# Strand Pairing and Charge at the Surface of an HXTX Phosphoesterase

This site on a Corynebacterium phosphoesterase HXTX domain-containing protein poses a mixed chemical problem. It combines an exposed strand edge, nonpolar patches and loops rich in arginine and lysine, so a binder must satisfy backbone hydrogen bonds and cover hydrophobic surface without stranding charges. The starting design is an 84-residue minibinder. All structures and binding effects described here, however plausible, are computed rather than measured.

Target sequence: MSKASPDNILLYLPQKQEDQVREIFAGLAQRGFPVQHQRPHITVTFSPHMQPEVVDLAAQLLPPVMPADFRRVGNVVFGTKRKQTVAWLLETTDELEIAARKISAANPDGRGPRWTPHLTMGLRLPREEVPGYIHAMDELTSAHFKELSAVEAAYWRPRTQEKTVLAEA

Starting binder: MADFDLAEIRRMARENKGATPDDFTDPELRRRVAELLAMFEELQKTSPIKPILVVNREGDPFDDDDDGVAVVLFNDEEDWPAAR

Modelled complex:
């Protein structure tokens, strides 16, 4: 495939929490919804080709603010067309938000100095399936699984399958 | 406005000030937003979720279906963990 997969600066969960998210993915697939193959993650910024100075800045700013706590506060649905992406909406610490906003602002391809933390639960779902998907997510998600941690930050290049660890707690 | 901070989204939710279809001048976008909100109004009959319309800067350039418009659904009650 072409250049469809961007370079990312990502945050990853502890293995136990990643497994919990993957169990939810499996439950959704068992109910007939589209299979989610992606590794659970929280994106800080992305670019077709990440500039080295943005990676260096992330390596500078992320270690002091990790591990970082996140809390699920709702859902966000991106897009109005025939396919939509559903994610958990998250809140986190001021320190991580400030760091993430600086990194995003430094990325020429980024979204500027603002950041809406989220964890994608369903990529490019058919529009008509979205309400049912959200309902199923609620049924499949333990009431006790509202808090998450970010324990690793990484620079991820999908085209070469290369990961560079930027911060590890 | 590319993204929103969570504090801004929470303020909009508390004030019940989500965007409406009439806030969009493009007729096709207005229609799609109206249809999307109707879908979530139906979901609200079985859930305490309030839709809030959040506009991203430009959609995700790697996703043709992300036009930059987003709907945020907060729970009215935070049962797990207890509300602050």
């Amino acid at each position: 495939m072409s250049k469809a997969s961007p370079d990312n600066i990502l945050l990853y969960l502890p293995q136990k929490q990643e497994d919990q998210v993957r169990e939810i993915f499996a439950g959704l697939a068992q109910r007939g919804f589209p299979v989610q193959h992606q590794r659970p993650h929280i994106t800080v910024t992305f670019s077709p080709h990440m500039q080295p100075e943005v990676v260096d800045l992330a390596a500078q700013l992320l270690p002091p603010v990790m591990p970082a706590d996140f809390r699920r506060v709702g859902n966000v649905v991106f897009g109005t067309k025939r396919k939509q992406t559903v994610a958990w909406l998250l809140e986190t610490t001021d320190e991580l938000e400030i760091a993430a906003r600086k990194i995003s602002a430094a990325n020429p391809d980024g979204r500027g100095p603002r950041w809406t933390p989220h964890l994608t639960m369903g990529l490019r779902l058919p529009r008509e399936e979205v309400p049912g998907y959200i309902h199923a997510m609620d049924e499949l998600t333990s009431a006790h699984f509202k808090e998450l941690s970010a324990v690793e930050a990484a620079y991820w290049r999908p085209r070469t399958q290369e990961k560079t660890v930027l911060a590890e707690a | 406005m590319a993204d929103f901070d969570l504090a801004e989204i929470r303020r909009m939710a508390r004030e019940n000030k989500g965007a409406t279809p009439d806030d969009f001048t493009d007729p096709e976008l207005r229609r799609r937003v109206a249809e999307l909100l109707a879908m979530f109004e139906e979901l609200q009959k079985t859930s305490p979720i309030k839709p809030i319309l959040v506009v991203n800067r430009e959609g995700d350039p790697f996703d043709d279906d992300d036009d930059g418009v987003a709907v945020v659904l907060f729970n009215d009650e935070e049962d797990w963990p207890a509300a602050r």

Each design is compared with its parent, the best design up to that point. Substituted residues belong to the binder, and their partners belong to the target unless stated otherwise.

## The arginine-rich loop and its surroundings

The first design combines E58R, in a loop that grazes R111, with V72A, at a strand position lightly touching N75, V76 and L89. Predicted binding strength is higher than for the parent. R58 hydrogen-bonds to the backbone of D109 and G110, and its own backbone bonds to R111, while A72 keeps the same light contacts. Arginine's reach toward backbone carbonyls may explain the gain, although the substitutions are not tested separately. Both are carried forward.

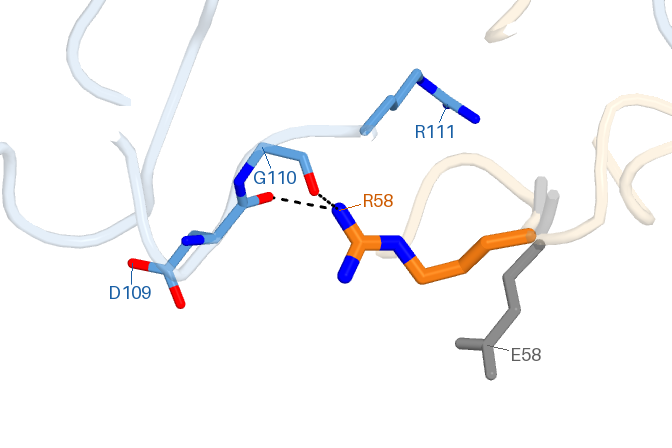
E58R beside target D109, G110 and R111, with the old side chain gray, the new one orange and target residues blue. Throughout, dashed lines are the polar contacts of just the one model drawn; only those that persist from model to model count as bonds in the text.

D3E and R57L alter loop residues that respectively rest against and brush R111. The pair is predicted to lower affinity. L57 remains marginal, but E3 moves to R114, suggesting that the longer acid fits less well beside R111.

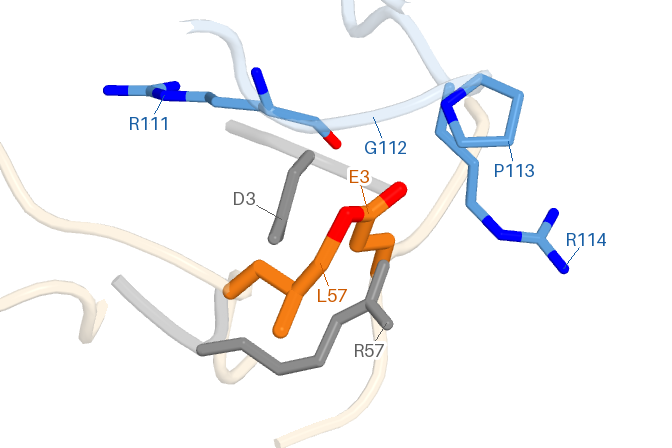
D3E and R57L near target R111, G112, P113 and R114, with the parent laid onto the new pose.

## The second helix and the ends of the first

L36W enlarges a second-helix residue lying against T80, and D66Q changes a loop residue with faint contacts to F78, G79 and R111. Modelled binding goes down. W36 spreads across V77, G79, T80, Q84 and R127, and Q66 bonds to the F78 backbone, while binder R58 loses its bond to D109. The added contacts do not explain the decline.

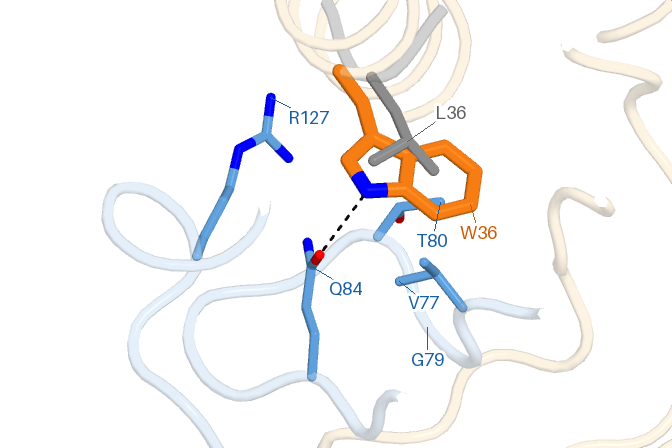
L36W among target V77, G79, T80, Q84 and R127.

L6E replaces a first-helix leucine nestled against V73, L89 and E91, while L29V shortens a second-helix residue touching T80. The combination appears detrimental to predicted binding. E6 loses V73 and brings its charge close to E91, and V29 makes no lasting contact. Charge repulsion and lost nonpolar packing could both contribute.

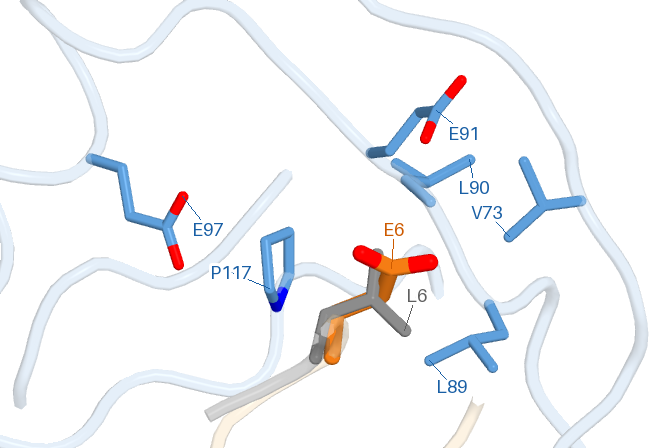
L6E near target V73, L89, L90 and E91.

## The strand edge and flanking loops

D5H removes a loop carboxylate that forms salt bridges with R101 and R114. It comes with L73I, in the binder strand, where leucine pairs with N75 through the backbone and also leans against it. The computed verdict is roughly neutral for binding, and the parent is retained. The pose shifts: H5 bonds to D94, I73 keeps the backbone pairing, and binder R57 gains bonds to N107 and R111. These gains may offset the lost salt bridges.

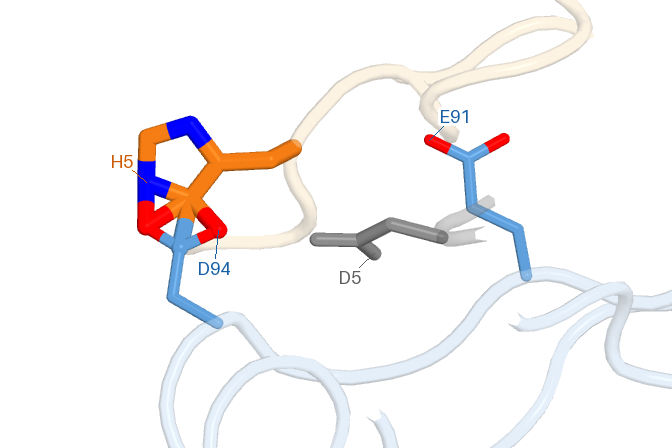
D5H near target E91 and D94, with the parent laid onto the new pose.

V33A trims a helix residue that scarcely reaches T80, and D65N neutralizes a loop residue lying against K83. Predicted binding strength is far lower than for the parent. A33 remains peripheral, and N65 adds a bond to the K83 backbone. The contacts do not account for so large a drop, though losing an acid beside a basic loop or weakening the binder's helix could matter.

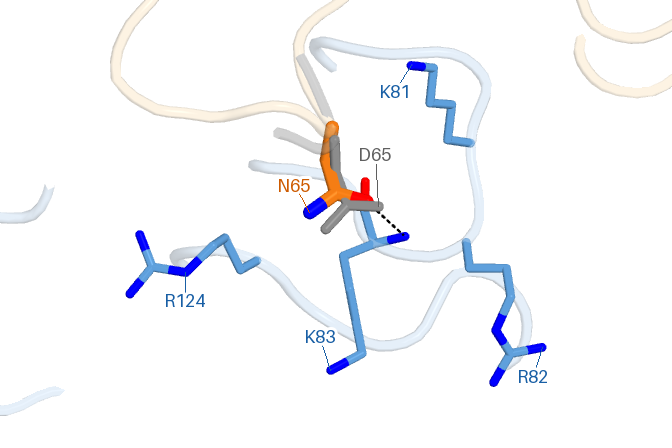
D65N near target K81, R82, K83 and R124.

E8Q removes the first-helix charge paired with R114, while A72R lengthens the strand residue facing N75, V76 and L89. This variant is predicted to be strongly affinity-lowering. No reliable pose emerges, so its contacts cannot be read. Arginine may be too large for position 72, but the missing acid is another candidate.

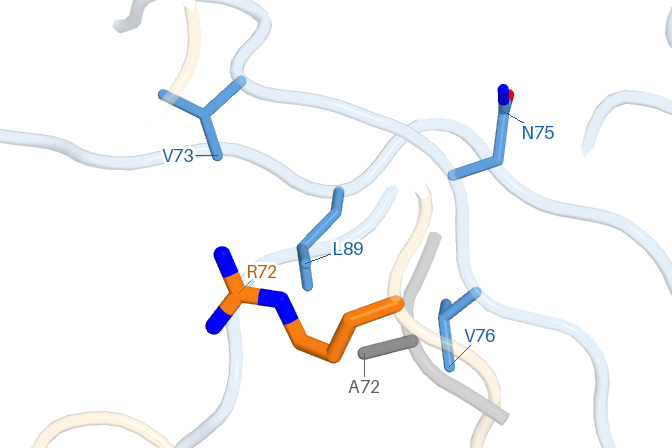
A72R near target V73, N75, V76 and L89, with the variant laid onto the parent's pose.

A70Y and L73Y place tyrosines at strand positions that contact F78 and N75, respectively. With these substitutions, modelled binding falls. Y70 reaches V76 as well as F78, and Y73 adds a hydrogen bond to N75, but the binder's second helix loses contacts with T80, R127 and V130. The rings may enrich the strand contact at the cost of unseating that helix.

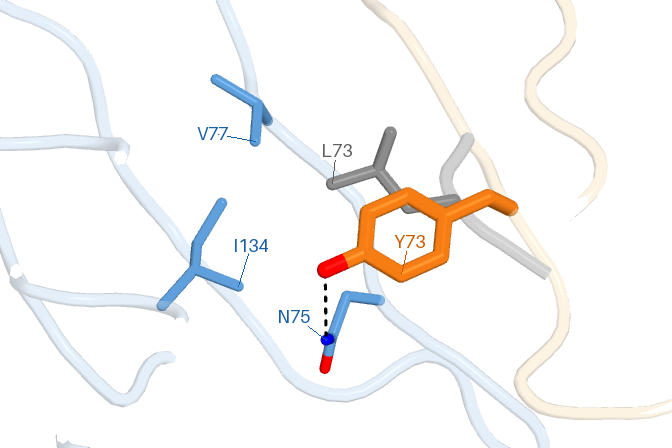
L73Y near target N75, V77 and I134.

R32E reverses the charge of a helix residue that bonds to T80 and lies along K81. It is paired with D66Q, at the weakly engaged position near F78, G79 and R111. The pair appears harmful to predicted binding. E32 retains a bond to T80 and gains a backbone bond to R127 but leaves K81, while Q66 meets F78 and the G79 backbone. Both designs containing D66Q decline, so the lost acid may contribute, though it is never isolated.

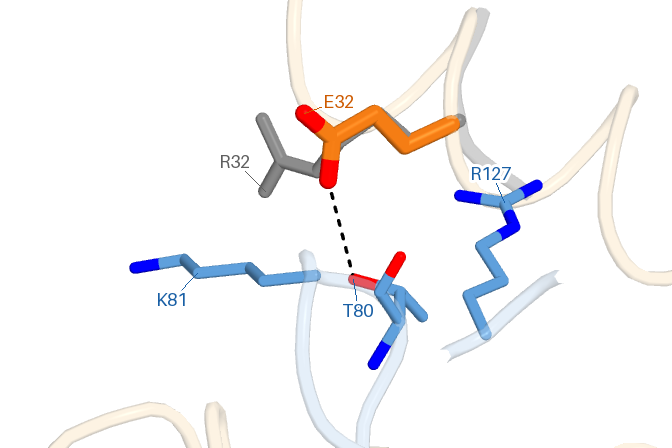
R32E near target T80, K81 and R127.

V71I modifies the residue whose backbone pairs with V77, and A72K replaces the neighboring alanine near V76 and L89. The computed verdict is strongly destabilizing for binding. I71 keeps the pairing and K72 presses against V76 and L89, but the binder's N-terminal loop loses contacts with R101, R111 and T116. Together with the A72R design, this suggests that position 72 accommodates long, positive side chains poorly.

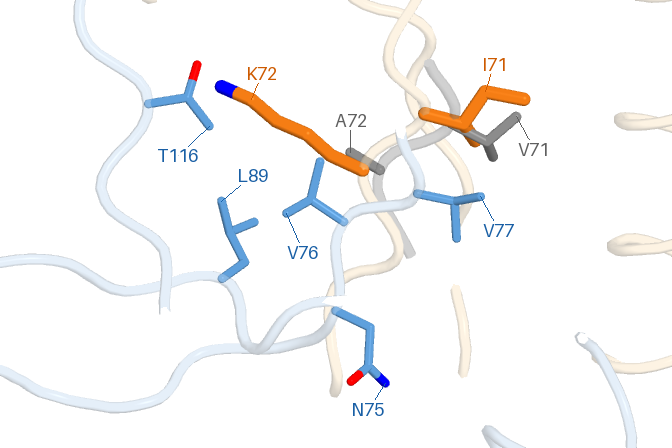
A72K and V71I near target N75, V76, V77, L89 and T116.

E8D shortens the acid bridging to R114, and V71F enlarges the strand residue paired with V77. Predicted binding strength exceeds the parent's. D8 preserves the salt bridge, while F71 keeps the backbone pairing and reaches T80. Elsewhere, binder D3 gains a salt bridge with R111, although binder E35 loses one with R127. The ring plausibly fills space beside the strand, but the credit cannot be divided. This design becomes the parent, retaining R58 and A72.

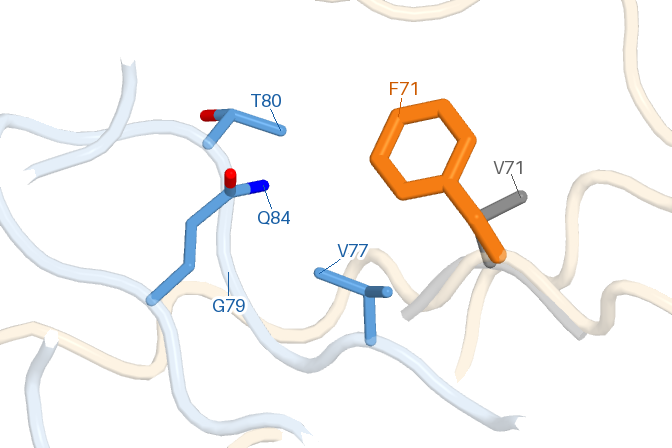
V71F near target V77, G79, T80 and Q84.

## The N-terminal loop and strand side chains

F4P alters a loop residue whose backbone bonds to T116, and P61G alters one without a persistent target contact. The variant is predicted to lower affinity sharply. P4 retains the bond and G61 stays unengaged, but binder D5 loses packing against R114 and its bond to W115. Since proline restricts a backbone and glycine frees it, changed loop geometry is a plausible cause.

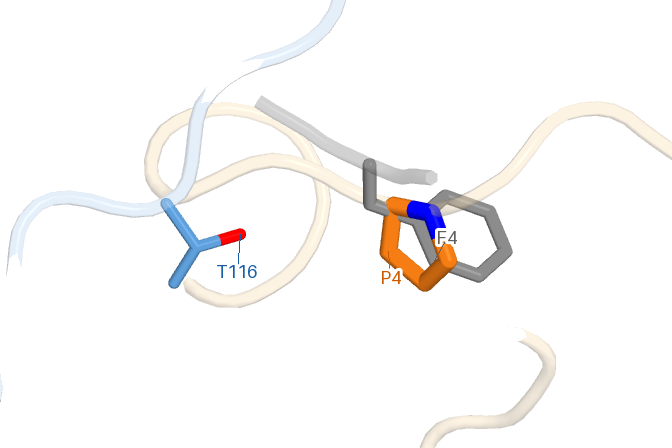
F4P beside target T116.

D3E lengthens the acid now bridging to R111, and S47M extends a loop residue at the fringe of H135 and D138. Modelled binding goes down steeply. M47 settles against I134, H135 and D138, whereas E3 abandons R111 for R114 and T116. Glutamate leaves R111 in both designs that contain it, suggesting that aspartate has the more suitable length.

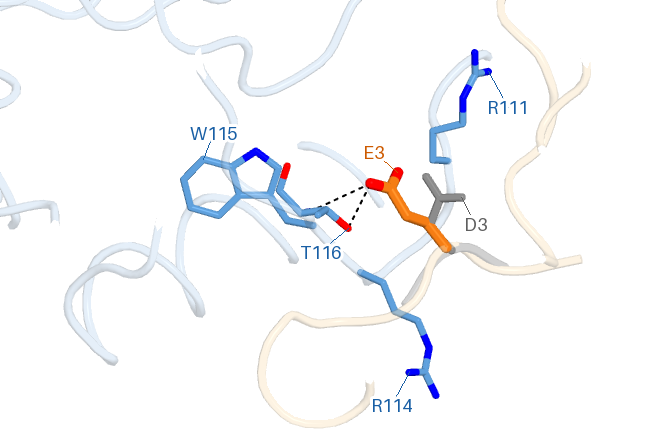
D3E near target R111, R114, W115 and T116.

F71L and F74M replace strand phenylalanines that contact T80 and L89, respectively. The pair appears severely detrimental to predicted binding. L71 still pairs with V77 but loses T80, and M74 touches V73 and L89, while binder I9 and L29 lose their packing contacts. Valine, isoleucine and leucine at position 71 all lack the ring's contact with T80, which supports a role for its reach, although F74M may share responsibility.

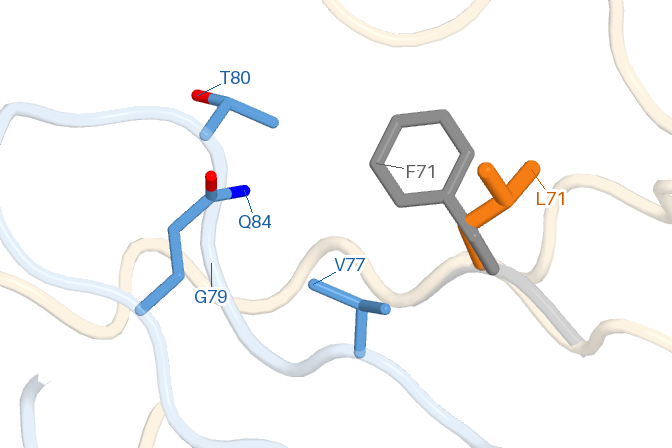
F71L near target V77, G79, T80 and Q84.

## The long binder loop and first-helix contact

R58D reverses the charge of the residue bonded to G110 and R111, and D64W replaces a loop acid whose backbone bonds to K81. The computed verdict is markedly destabilizing for binding. The pose shifts, with D58 moving to W115 and T116 and W64 to S2, while binder D3 and D8 lose their salt bridges. A positive loop evidently need not favor an acid at every position, perhaps because its backbone also needs hydrogen-bond donors.

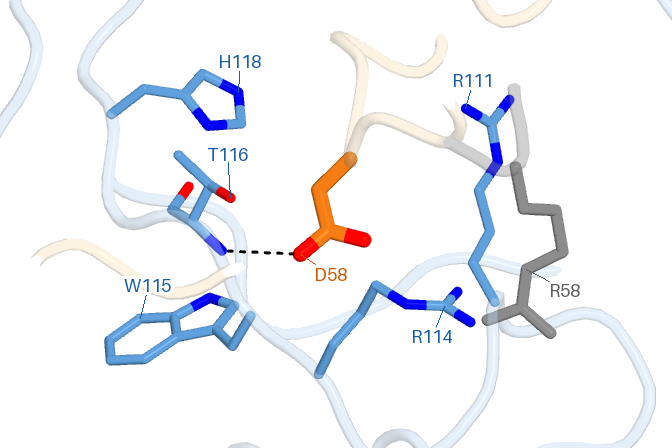
R58D near target R111, R114, W115 and T116, with the parent laid onto the new pose.

L6Y changes the leucine seated against V73, L89 and E91, while D79E lengthens a loop residue with no stable partner. Predicted binding strength is lower than for the parent. Y6 leaves that patch and only skims R101, E79 remains unengaged, and the N-terminal loop loses contacts with R111 and T116. As with L6E, the result suggests that this patch suits a compact nonpolar side chain.

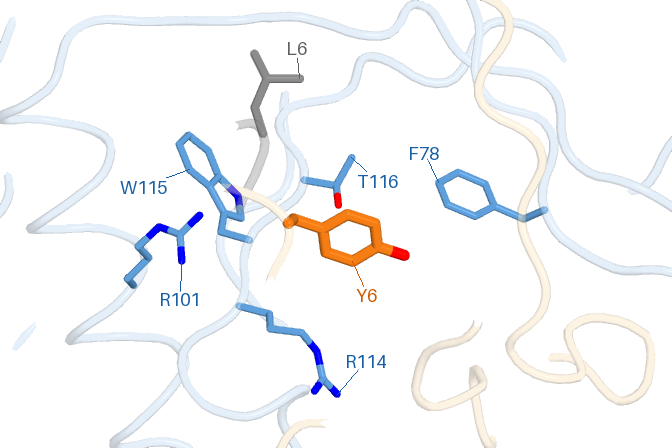
L6Y near target F78, R101, R114, W115 and T116, with the parent laid onto the new pose.

R57F replaces a loop arginine that touches F78 and sits near the like-charged R111, and D65A removes the acid beside K83. The variant is predicted to be affinity-lowering. F57 contacts V76, F78 and T116, and A65 touches K83 and R124, but binder D64 loses its bond to K81. As with D65N, removing negative charge here may be costly, though neither design isolates that effect.

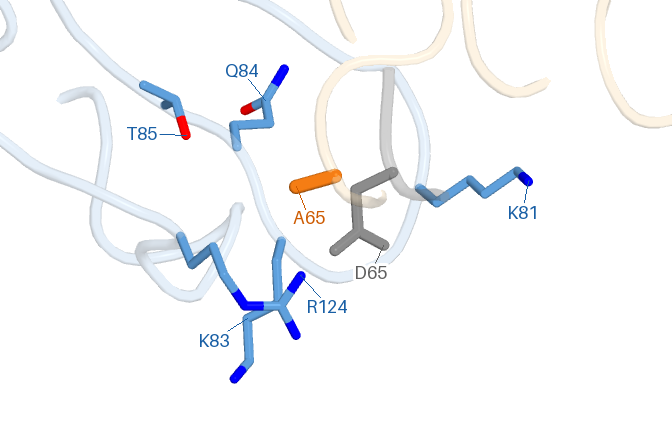
D65A near target K81, K83, Q84, T85 and R124.

## What the target asks of a binder

The best design overall carries E8D, E58R, V71F and V72A. It has a confidently modelled interface and is predicted to bind better than the starting design.

Final binder: MADFDLADIRRMARENKGATPDDFTDPELRRRVAELLAMFEELQKTSPIKPILVVNRRGDPFDDDDDGVAFALFNDEEDWPAAR

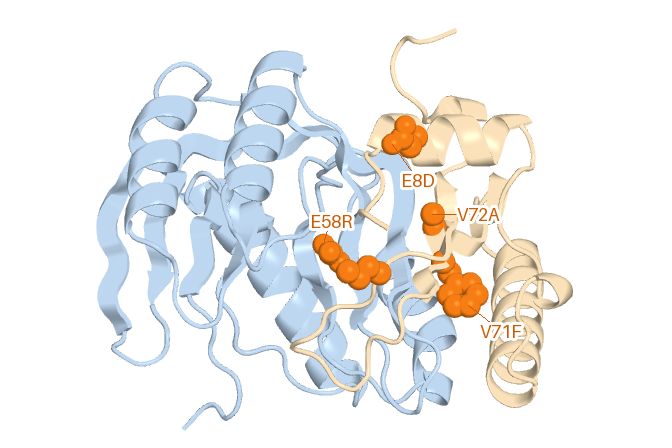
The final complex, with the target pale blue, the binder pale orange and side chains that differ from the start shown as orange spheres.

The predictions favor a binder strand whose positions 69, 71, 73 and 75 pair with target G79, V77, N75 and V73. Along it, they favor phenylalanine at 71, reaching T80, and a small residue at 72. Nonpolar side chains flank this pairing: binder L6, I9 and F74 meet target L89, while binder L36, M39, F40 and L43 cover a surface running from target T80 to I134.

Around this core, the favored design places aspartates at 3, 5 and 8 against target R111, R101 and R114, although the design with histidine at 5 fares about as well as its parent. It keeps an acid at 65 near target K83 and uses arginine at 58 to reach the target's loop backbone.

Because every substitution is tested with a partner, the cautions remain inferences. The predictions disfavor long cations at 72, glutamate at 3, glutamate or tyrosine at 6, and the proline and glycine changes at 4 and 61. They also discourage adding bulk simply to gain contacts, since new local contacts often come with losses elsewhere in the interface.